Engineer: The target is the carboxypeptidase regulatory-like domain-containing protein from Actinomycetes.

Target sequence: MRLDPGAHVHGTVRNRAGHPVDDARVTLLDAAGNTVATTVTDAHGAYAFNDLDTGDYTVIASGYAPQAVPLRVSGEGEKDADMNLGH

Starting minibinder: MSLEELAEEALKAKTPVALVRELSRLFDAYREELKKNKSKKIKKKFKKLIKKLFKKRKGKNKNVIIIVLEDFVEEFDDDDFKDVLEEIKKASS

The two are predicted to dock like this:
């Protein structure tokens, strides 16, 4: 079975001082709460998830003070999901 | 809020976003208690609260606790928290 091309979500993880957070684990949950993808930020704090189906997700950035944001994906194309780790 | 009160708030969380928020608050409070008092009693209490929180949760959001706790365990190079994490992972399989 071939799925249609999906959306590509990318963003950055920054601390409260505005600096990118390297090597932060970023986990994507689907609407059912299942982990569907995990990645790690690069030296610029950047992360990406590719080929996402339309749906509701939760993005969790782990680390010293974990943060989570909801992410709604509809259609195709590039989406942004920037995050701030607290403190 | 006390560690117990924060754990109860985490137990009430209905979404992954709310659960992460309450867990972050709980862990912050634990860090502050350690700054004041490094007694083994506070650590034992916190371990019990984490186990209780995991055991009482039903359904899909249990993996959120594991996700957050894994990074917390790495922050504290402490065998006691590693044991709690392993116990939780076994109970979820």
């Amino acid at each position: 079975m071939r799925l249609d091309p999906g959306a590509h979500v990318h963003g950055t993880v920054r601390n409260r001082a505005g600096h990118p957070v390297d090597d932060a684990r970023v986990t994507l949950l689907d609407a059912a709460g299942n982990t569907v993808a995990t990645t790690v930020t690069d030296a610029h704090g950047a992360y990406a998830f590719n080929d996402l189906d339309t749906g509701d997700y939760t993005v969790i950035a782990s680390g010293y003070a974990p943060q989570a944001v909801p992410l709604r994906v509809s259609g195709e194309g590039e989406k942004d999901a920037d995050m701030n780790l607290g403190h | 809020m006390s560690l117990e009160e924060l754990a109860e708030e985490a137990l009430k969380a209905k979404t992954p976003v709310a659960l992460v928020r309450e867990l972050s608050r709980l862990f912050d409070a634990y860090r502050e208690e350690l700054k004041k008092n490094k007694s083994k009693k506070i650590k034992k209490k916190f371990k019990k609260l984490i186990k209780k929180l995991f055991k009482k949760r039903k359904g899909k959001n249990k993996n959120v606790i594991i996700i957050v706790l894994e990074d917390f365990v790495e922050e504290f190079d402490d065998d006691d928290f590693k044991d709690v994490l392993e116990e939780i992972k076994k109970a979820s399989s």

Analyst: All structures and binding effects here are computed predictions, not measurements.

Engineer: What does S24->N do in the binder's helix 2?

Analyst: Predicted binding is essentially unchanged. Asparagine keeps serine's contact with target P66 and adds a hydrogen bond to its backbone. Losses elsewhere may offset that, as binder V20 and V64 leave target I60. The starting design remains the parent, the best design so far.

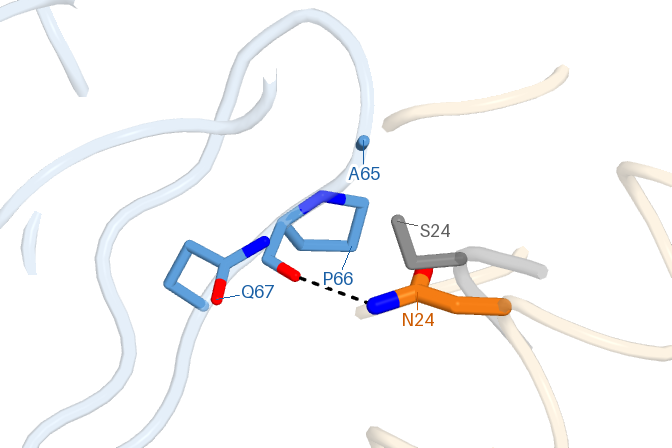
S24->N beside target A65, P66 and Q67, with the old side chain gray, the new one orange and target residues blue. In every panel, a dashed line is a polar contact in that particular model; some don't hold up in repeat predictions, and the text doesn't count them.

Engineer: And V17->M, on the same helix?

Analyst: This mutant is predicted to bind far more weakly. Valine rests against target strand residues A68, V69 and P70. Methionine misses V69, and binder R31 loses target Y64, so the longer chain may shift the helix.

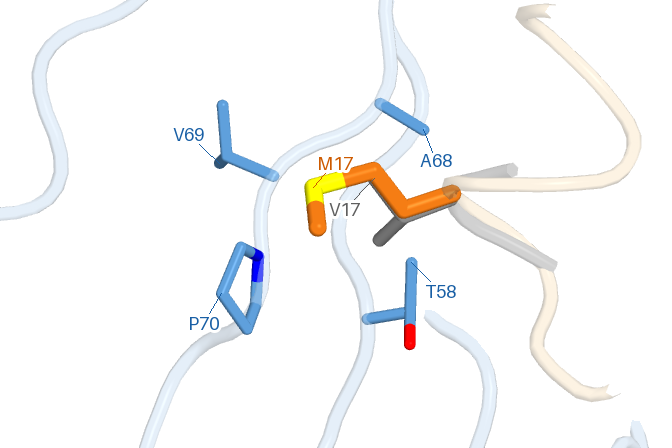
V17->M near target T58, A68, V69 and P70.

Engineer: What about D71->E + E74->D in helix 4?

Analyst: Predicted binding is about the same, so the parent stays. Glutamate at 71 keeps the salt bridge to target R25 but gives up hydrogen bonds to target S62 and G63. Binder E74 only grazes R25, and the shorter aspartate has no lasting contact.

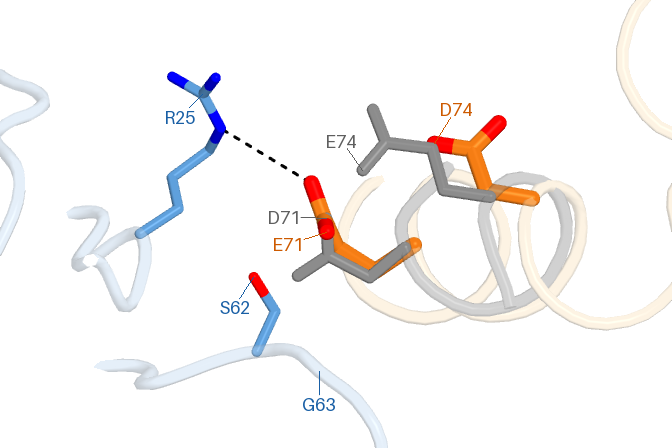
D71->E + E74->D with target R25, S62 and G63.

Engineer: How does V17->P fare?

Analyst: It is computed to be unfavorable. Proline reaches target T58 and retains A68 and P70, but loses V69. As with methionine, binder R31 parts from target Y64, suggesting that valine's shape helps seat helix 2.

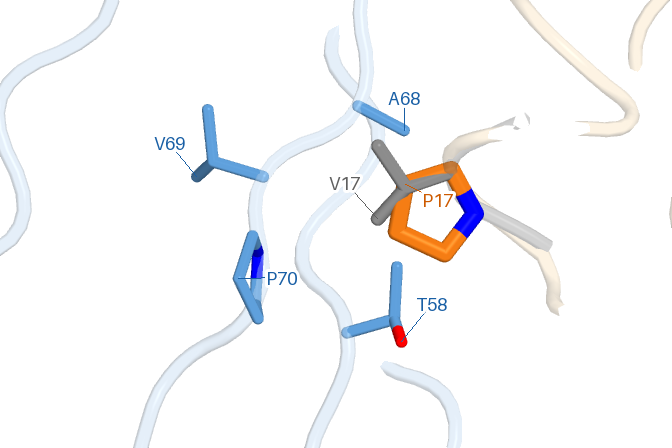
V17->P beside target T58, A68, V69 and P70.

Engineer: And K60->R + D71->E, both in helix 4?

Analyst: No real change in affinity is expected, and neither swap is kept. Arginine does what lysine does, hydrogen bonding to the backbone of target A31 and lying along A32 and G33. Glutamate again preserves the charge pairing with target R25.

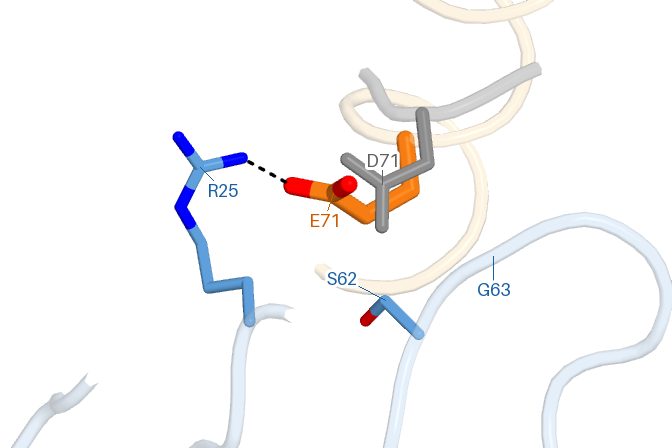
D71->E with target R25, S62 and G63.

Engineer: What happens with D71->E + E75->F?

Analyst: Predicted binding is reduced. Phenylalanine touches target Y64 as glutamate does, but binder E71 now lacks the R25 salt bridge, and binder R31 loses its hydrogen bond to Y64. Since D71->E is tolerated in other pairs, phenylalanine or the combination may be responsible.

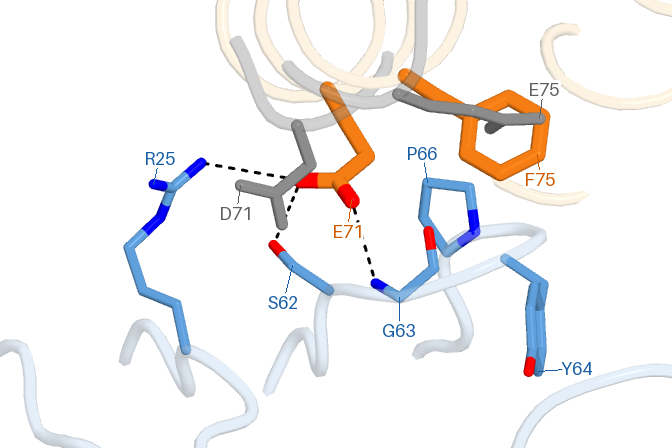
D71->E + E75->F among target R25, S62, Y64 and P66.

Engineer: What of I67->Q + V68->A, in the middle of helix 4?

Analyst: The pair is expected to reduce affinity sharply. In the parent, I67 covers target T27 and I60, while V68 meets target P66. The mutant cannot be placed reliably on the target, so its contacts are unknown. A polar amide and a smaller side chain plausibly strip away needed hydrophobic surface.

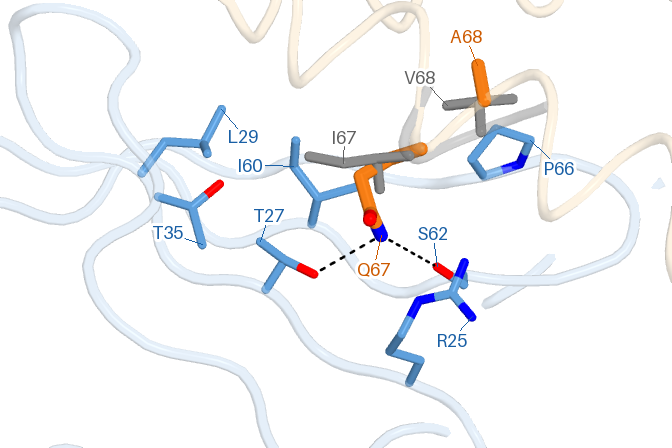
I67->Q + V68->A with target T27, L29, I60 and P66.

Engineer: And K51->R, in helix 3?

Analyst: This mutant is predicted to bind more tightly and becomes the parent. Both side chains are positively charged and neither makes a persistent contact with the target, so the contacts don't explain the gain.

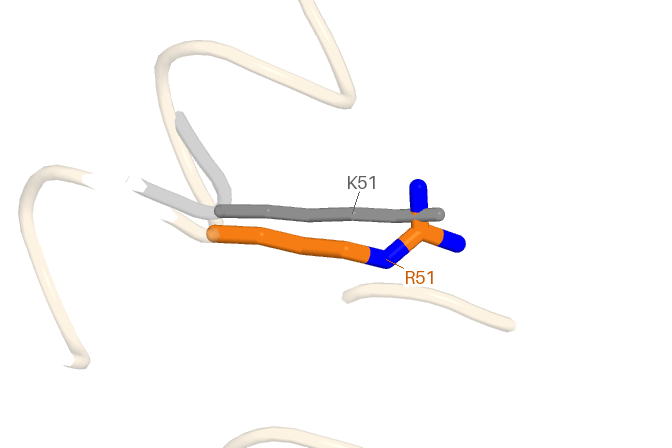
K51->R, with no target residue near enough to draw.

Engineer: What does I67->S do to that parent?

Analyst: Predicted binding is greatly reduced, and no dependable bound arrangement emerges. This swap isolates position 67. Small, polar serine probably cannot replace isoleucine's hydrophobic cover over target strand residues T27 and I60.

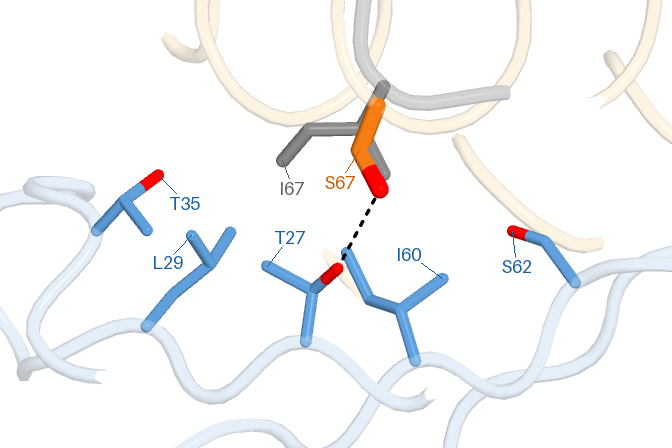
I67->S near target T27, L29 and I60.

Engineer: How about R31->M + E75->R, in helices 2 and 4?

Analyst: Together they are computed to be unfavorable. Binder R31 lies against target Y64 and donates a hydrogen bond to its backbone. Methionine's side chain cannot donate one, and it disengages. The new R75 touches target G63 and Y64, while binder D71 loses its salt bridge. Either swap could contribute.

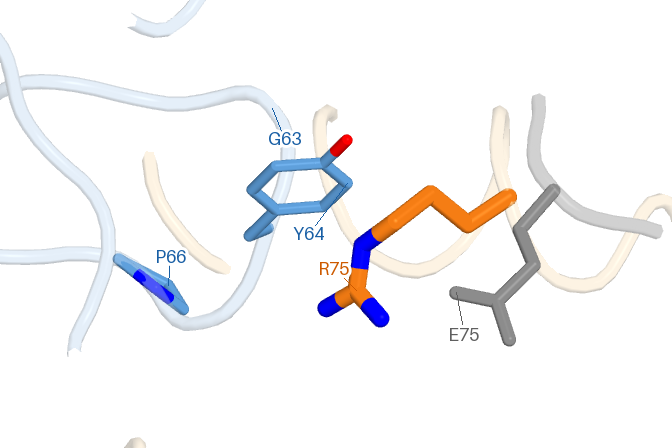
E75->R beside target G63, Y64 and P66.

Engineer: And V17->A?

Analyst: It is predicted to bind more weakly. Alanine retains target A68 but falls short of V69 and P70. Methionine, proline and alanine all lose V69, which suggests that this patch suits valine's compact, branched shape.

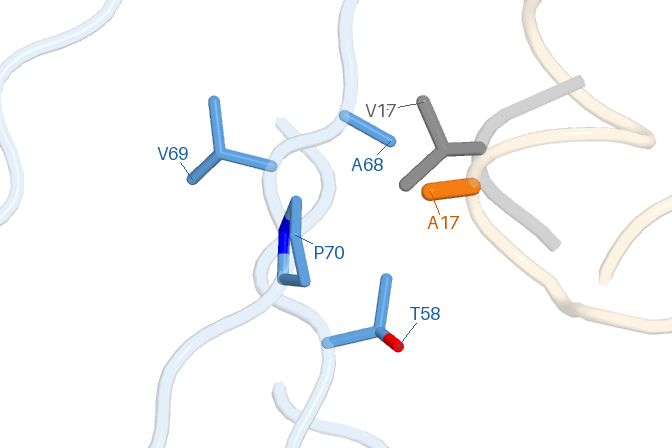
V17->A with target T58, A68, V69 and P70.

Engineer: What about its helix 2 neighbor, P16->L?

Analyst: A large drop in affinity is expected. Both residues touch target T58, but binder I67 loses target T27, and binder D71 loses its bonds to target R25 and S62. Proline's rigid backbone may help set how the helices meet the target.

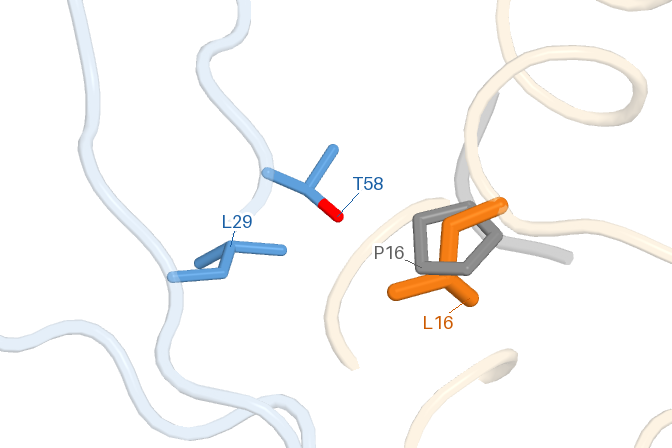
P16->L near target L29 and T58.

Engineer: How does S24->D compare with the parent?

Analyst: Predicted binding is reduced. Aspartate still meets target P66, but binder R31 no longer rests on target Y64 and binder D71 loses its salt bridge. Similarly sized asparagine is tolerated alone, so the cost may come from placing a charge against a nonpolar ring.

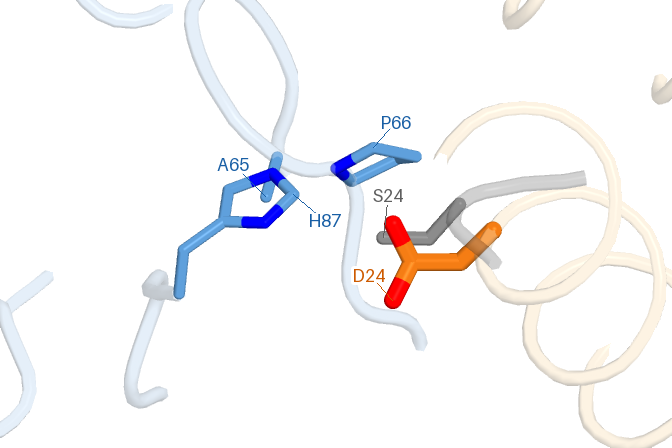
S24->D beside target A65, P66 and H87.

Engineer: And E75->H?

Analyst: Predicted binding is roughly unchanged, and the parent stays. Histidine touches target G63 instead of Y64. The salt bridge between binder D71 and target R25 also disappears, so losing it need not weaken predicted binding by itself.

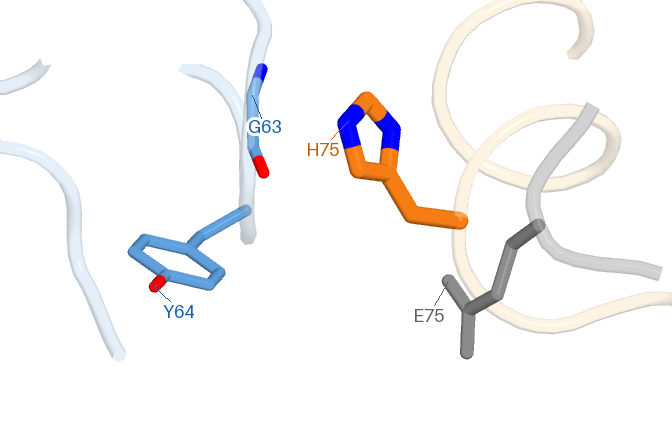
E75->H with target G63 and Y64.

Engineer: What comes of R31->K + E74->N?

Analyst: This mutant is expected to reduce affinity. Lysine keeps the charge and the contact with target Y64, but not the backbone hydrogen bond. Asparagine loses E74's glancing contact with target R25. Arginine's reach and bonding geometry may matter, though neither mutant at 31 isolates that swap.

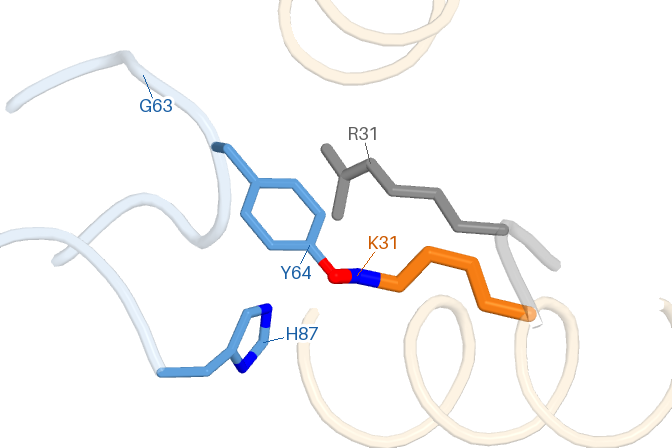
R31->K near target G63, Y64 and H87.

Engineer: And N61->M + N63->T, early in helix 4?

Analyst: Predicted binding is improved, and both swaps join K51->R in the parent. Methionine loses N61's faint contact with target G33. Threonine gives up N63's hydrogen bond to the G33 backbone and only brushes target L29, G33 and T35. Meanwhile, binder K60 gains contact with G33, and binder I67 with L29. Closer seating of these neighbors may explain the gain, but neither swap can be credited alone.

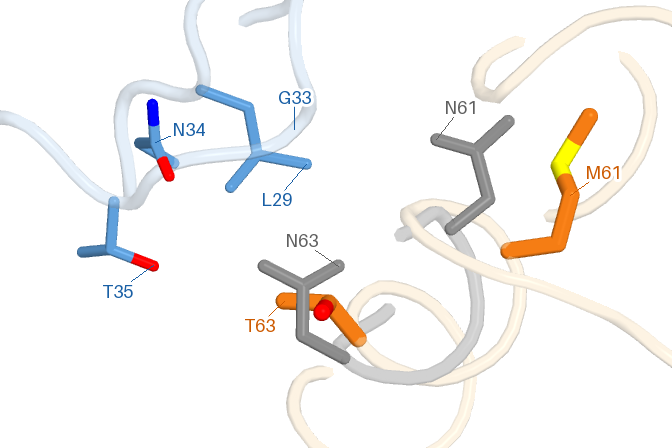
N61->M + N63->T beside target L29, G33, N34 and T35.

Engineer: What about A18->E + S24->N, in helix 2?

Analyst: The pair is computed to be strongly unfavorable. Position 18 has no stable target contact before or after. Asparagine again bonds to the backbone of target P66, while binder V20 leaves target I60 and binder F27 leaves P66. S24->N is neutral in the starting design, so glutamate may disturb the binder itself, although the parent also differs now.

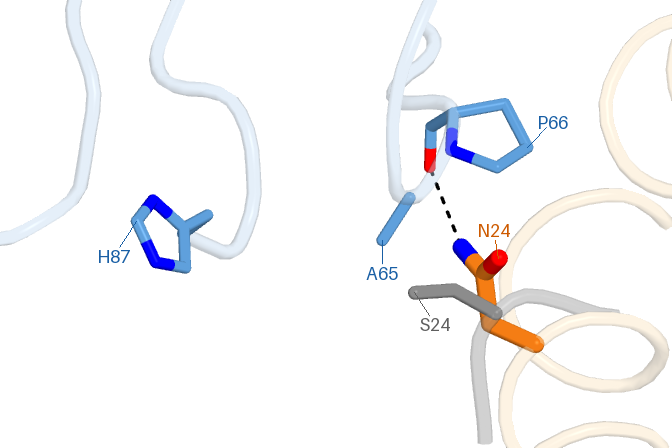
S24->N with target A65, P66 and H87.

Engineer: And F72->Y, in helix 4?

Analyst: It is predicted to bind much more weakly. Phenylalanine has no sustained target contact, whereas tyrosine reaches target P66. Binder S24 and F27 lose that proline, and binder V64 loses target I60. The added hydroxyl may crowd the junction of the helices.

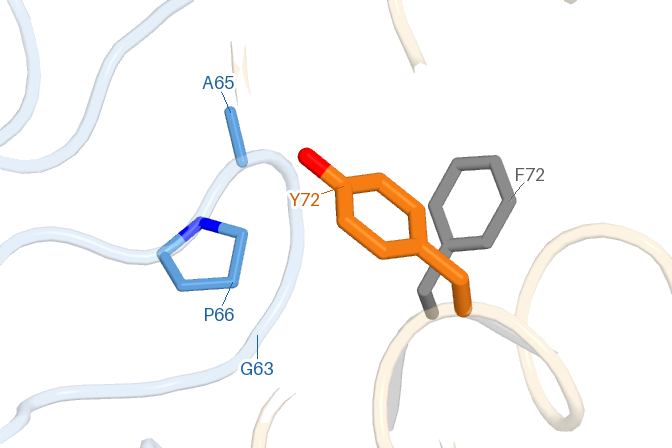
F72->Y near target G63, A65 and P66.

Engineer: What does V20->F + V68->F do, across helices 2 and 4?

Analyst: Predicted binding falls steeply. In the parent, V20 nestles among target I60, P66, Q67 and A68, and binder V68 also meets P66. The mutant has no trustworthy placement. The aromatic rings are probably too bulky here, though their separate effects are unknown.

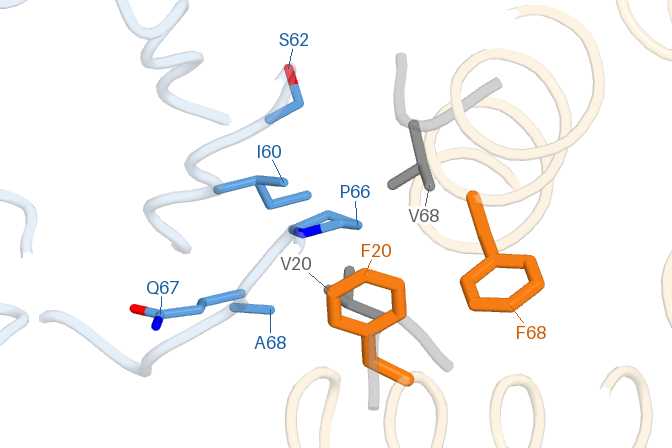
V20->F + V68->F among target I60, P66, Q67 and A68.

Engineer: Which design is best overall?

Analyst: The one carrying K51->R + N61->M + N63->T. It is predicted to bind far more tightly than the start, with a confidently modelled interface.

Its sequence is: MSLEELAEEALKAKTPVALVRELSRLFDAYREELKKNKSKKIKKKFKKLIRKLFKKRKGKMKTVIIIVLEDFVEEFDDDDFKDVLEEIKKASS

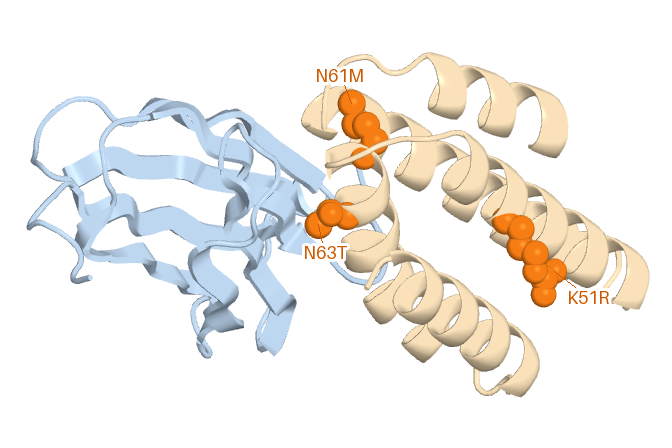
The final complex, with the target pale blue, the binder pale orange and side chains that differ from the start as orange spheres.

Engineer: So what does this target want from a binder?

Analyst: The predictions favor closely fitted aliphatic side chains over the target's strands and around its P66. That means valine at binder 17 for target A68 to P70, isoleucine at 67 for target T27, L29 and I60, and probably compact valines at 20 and 68. They also favor keeping binder P16 and F72, with a small, uncharged residue at 24.

Around that center, they favor arginine at binder 31 for the backbone of target Y64, on the evidence of paired swaps. Lysine or arginine fits at 60, aspartate or glutamate at 71 facing target R25, and glutamate or histidine at 75. The predicted gains come at or beyond the interface's edge, from binder R51 and from M61 with T63. The changes to avoid are polar residues at 67, extra bulk at the central valines and negative charge at 24.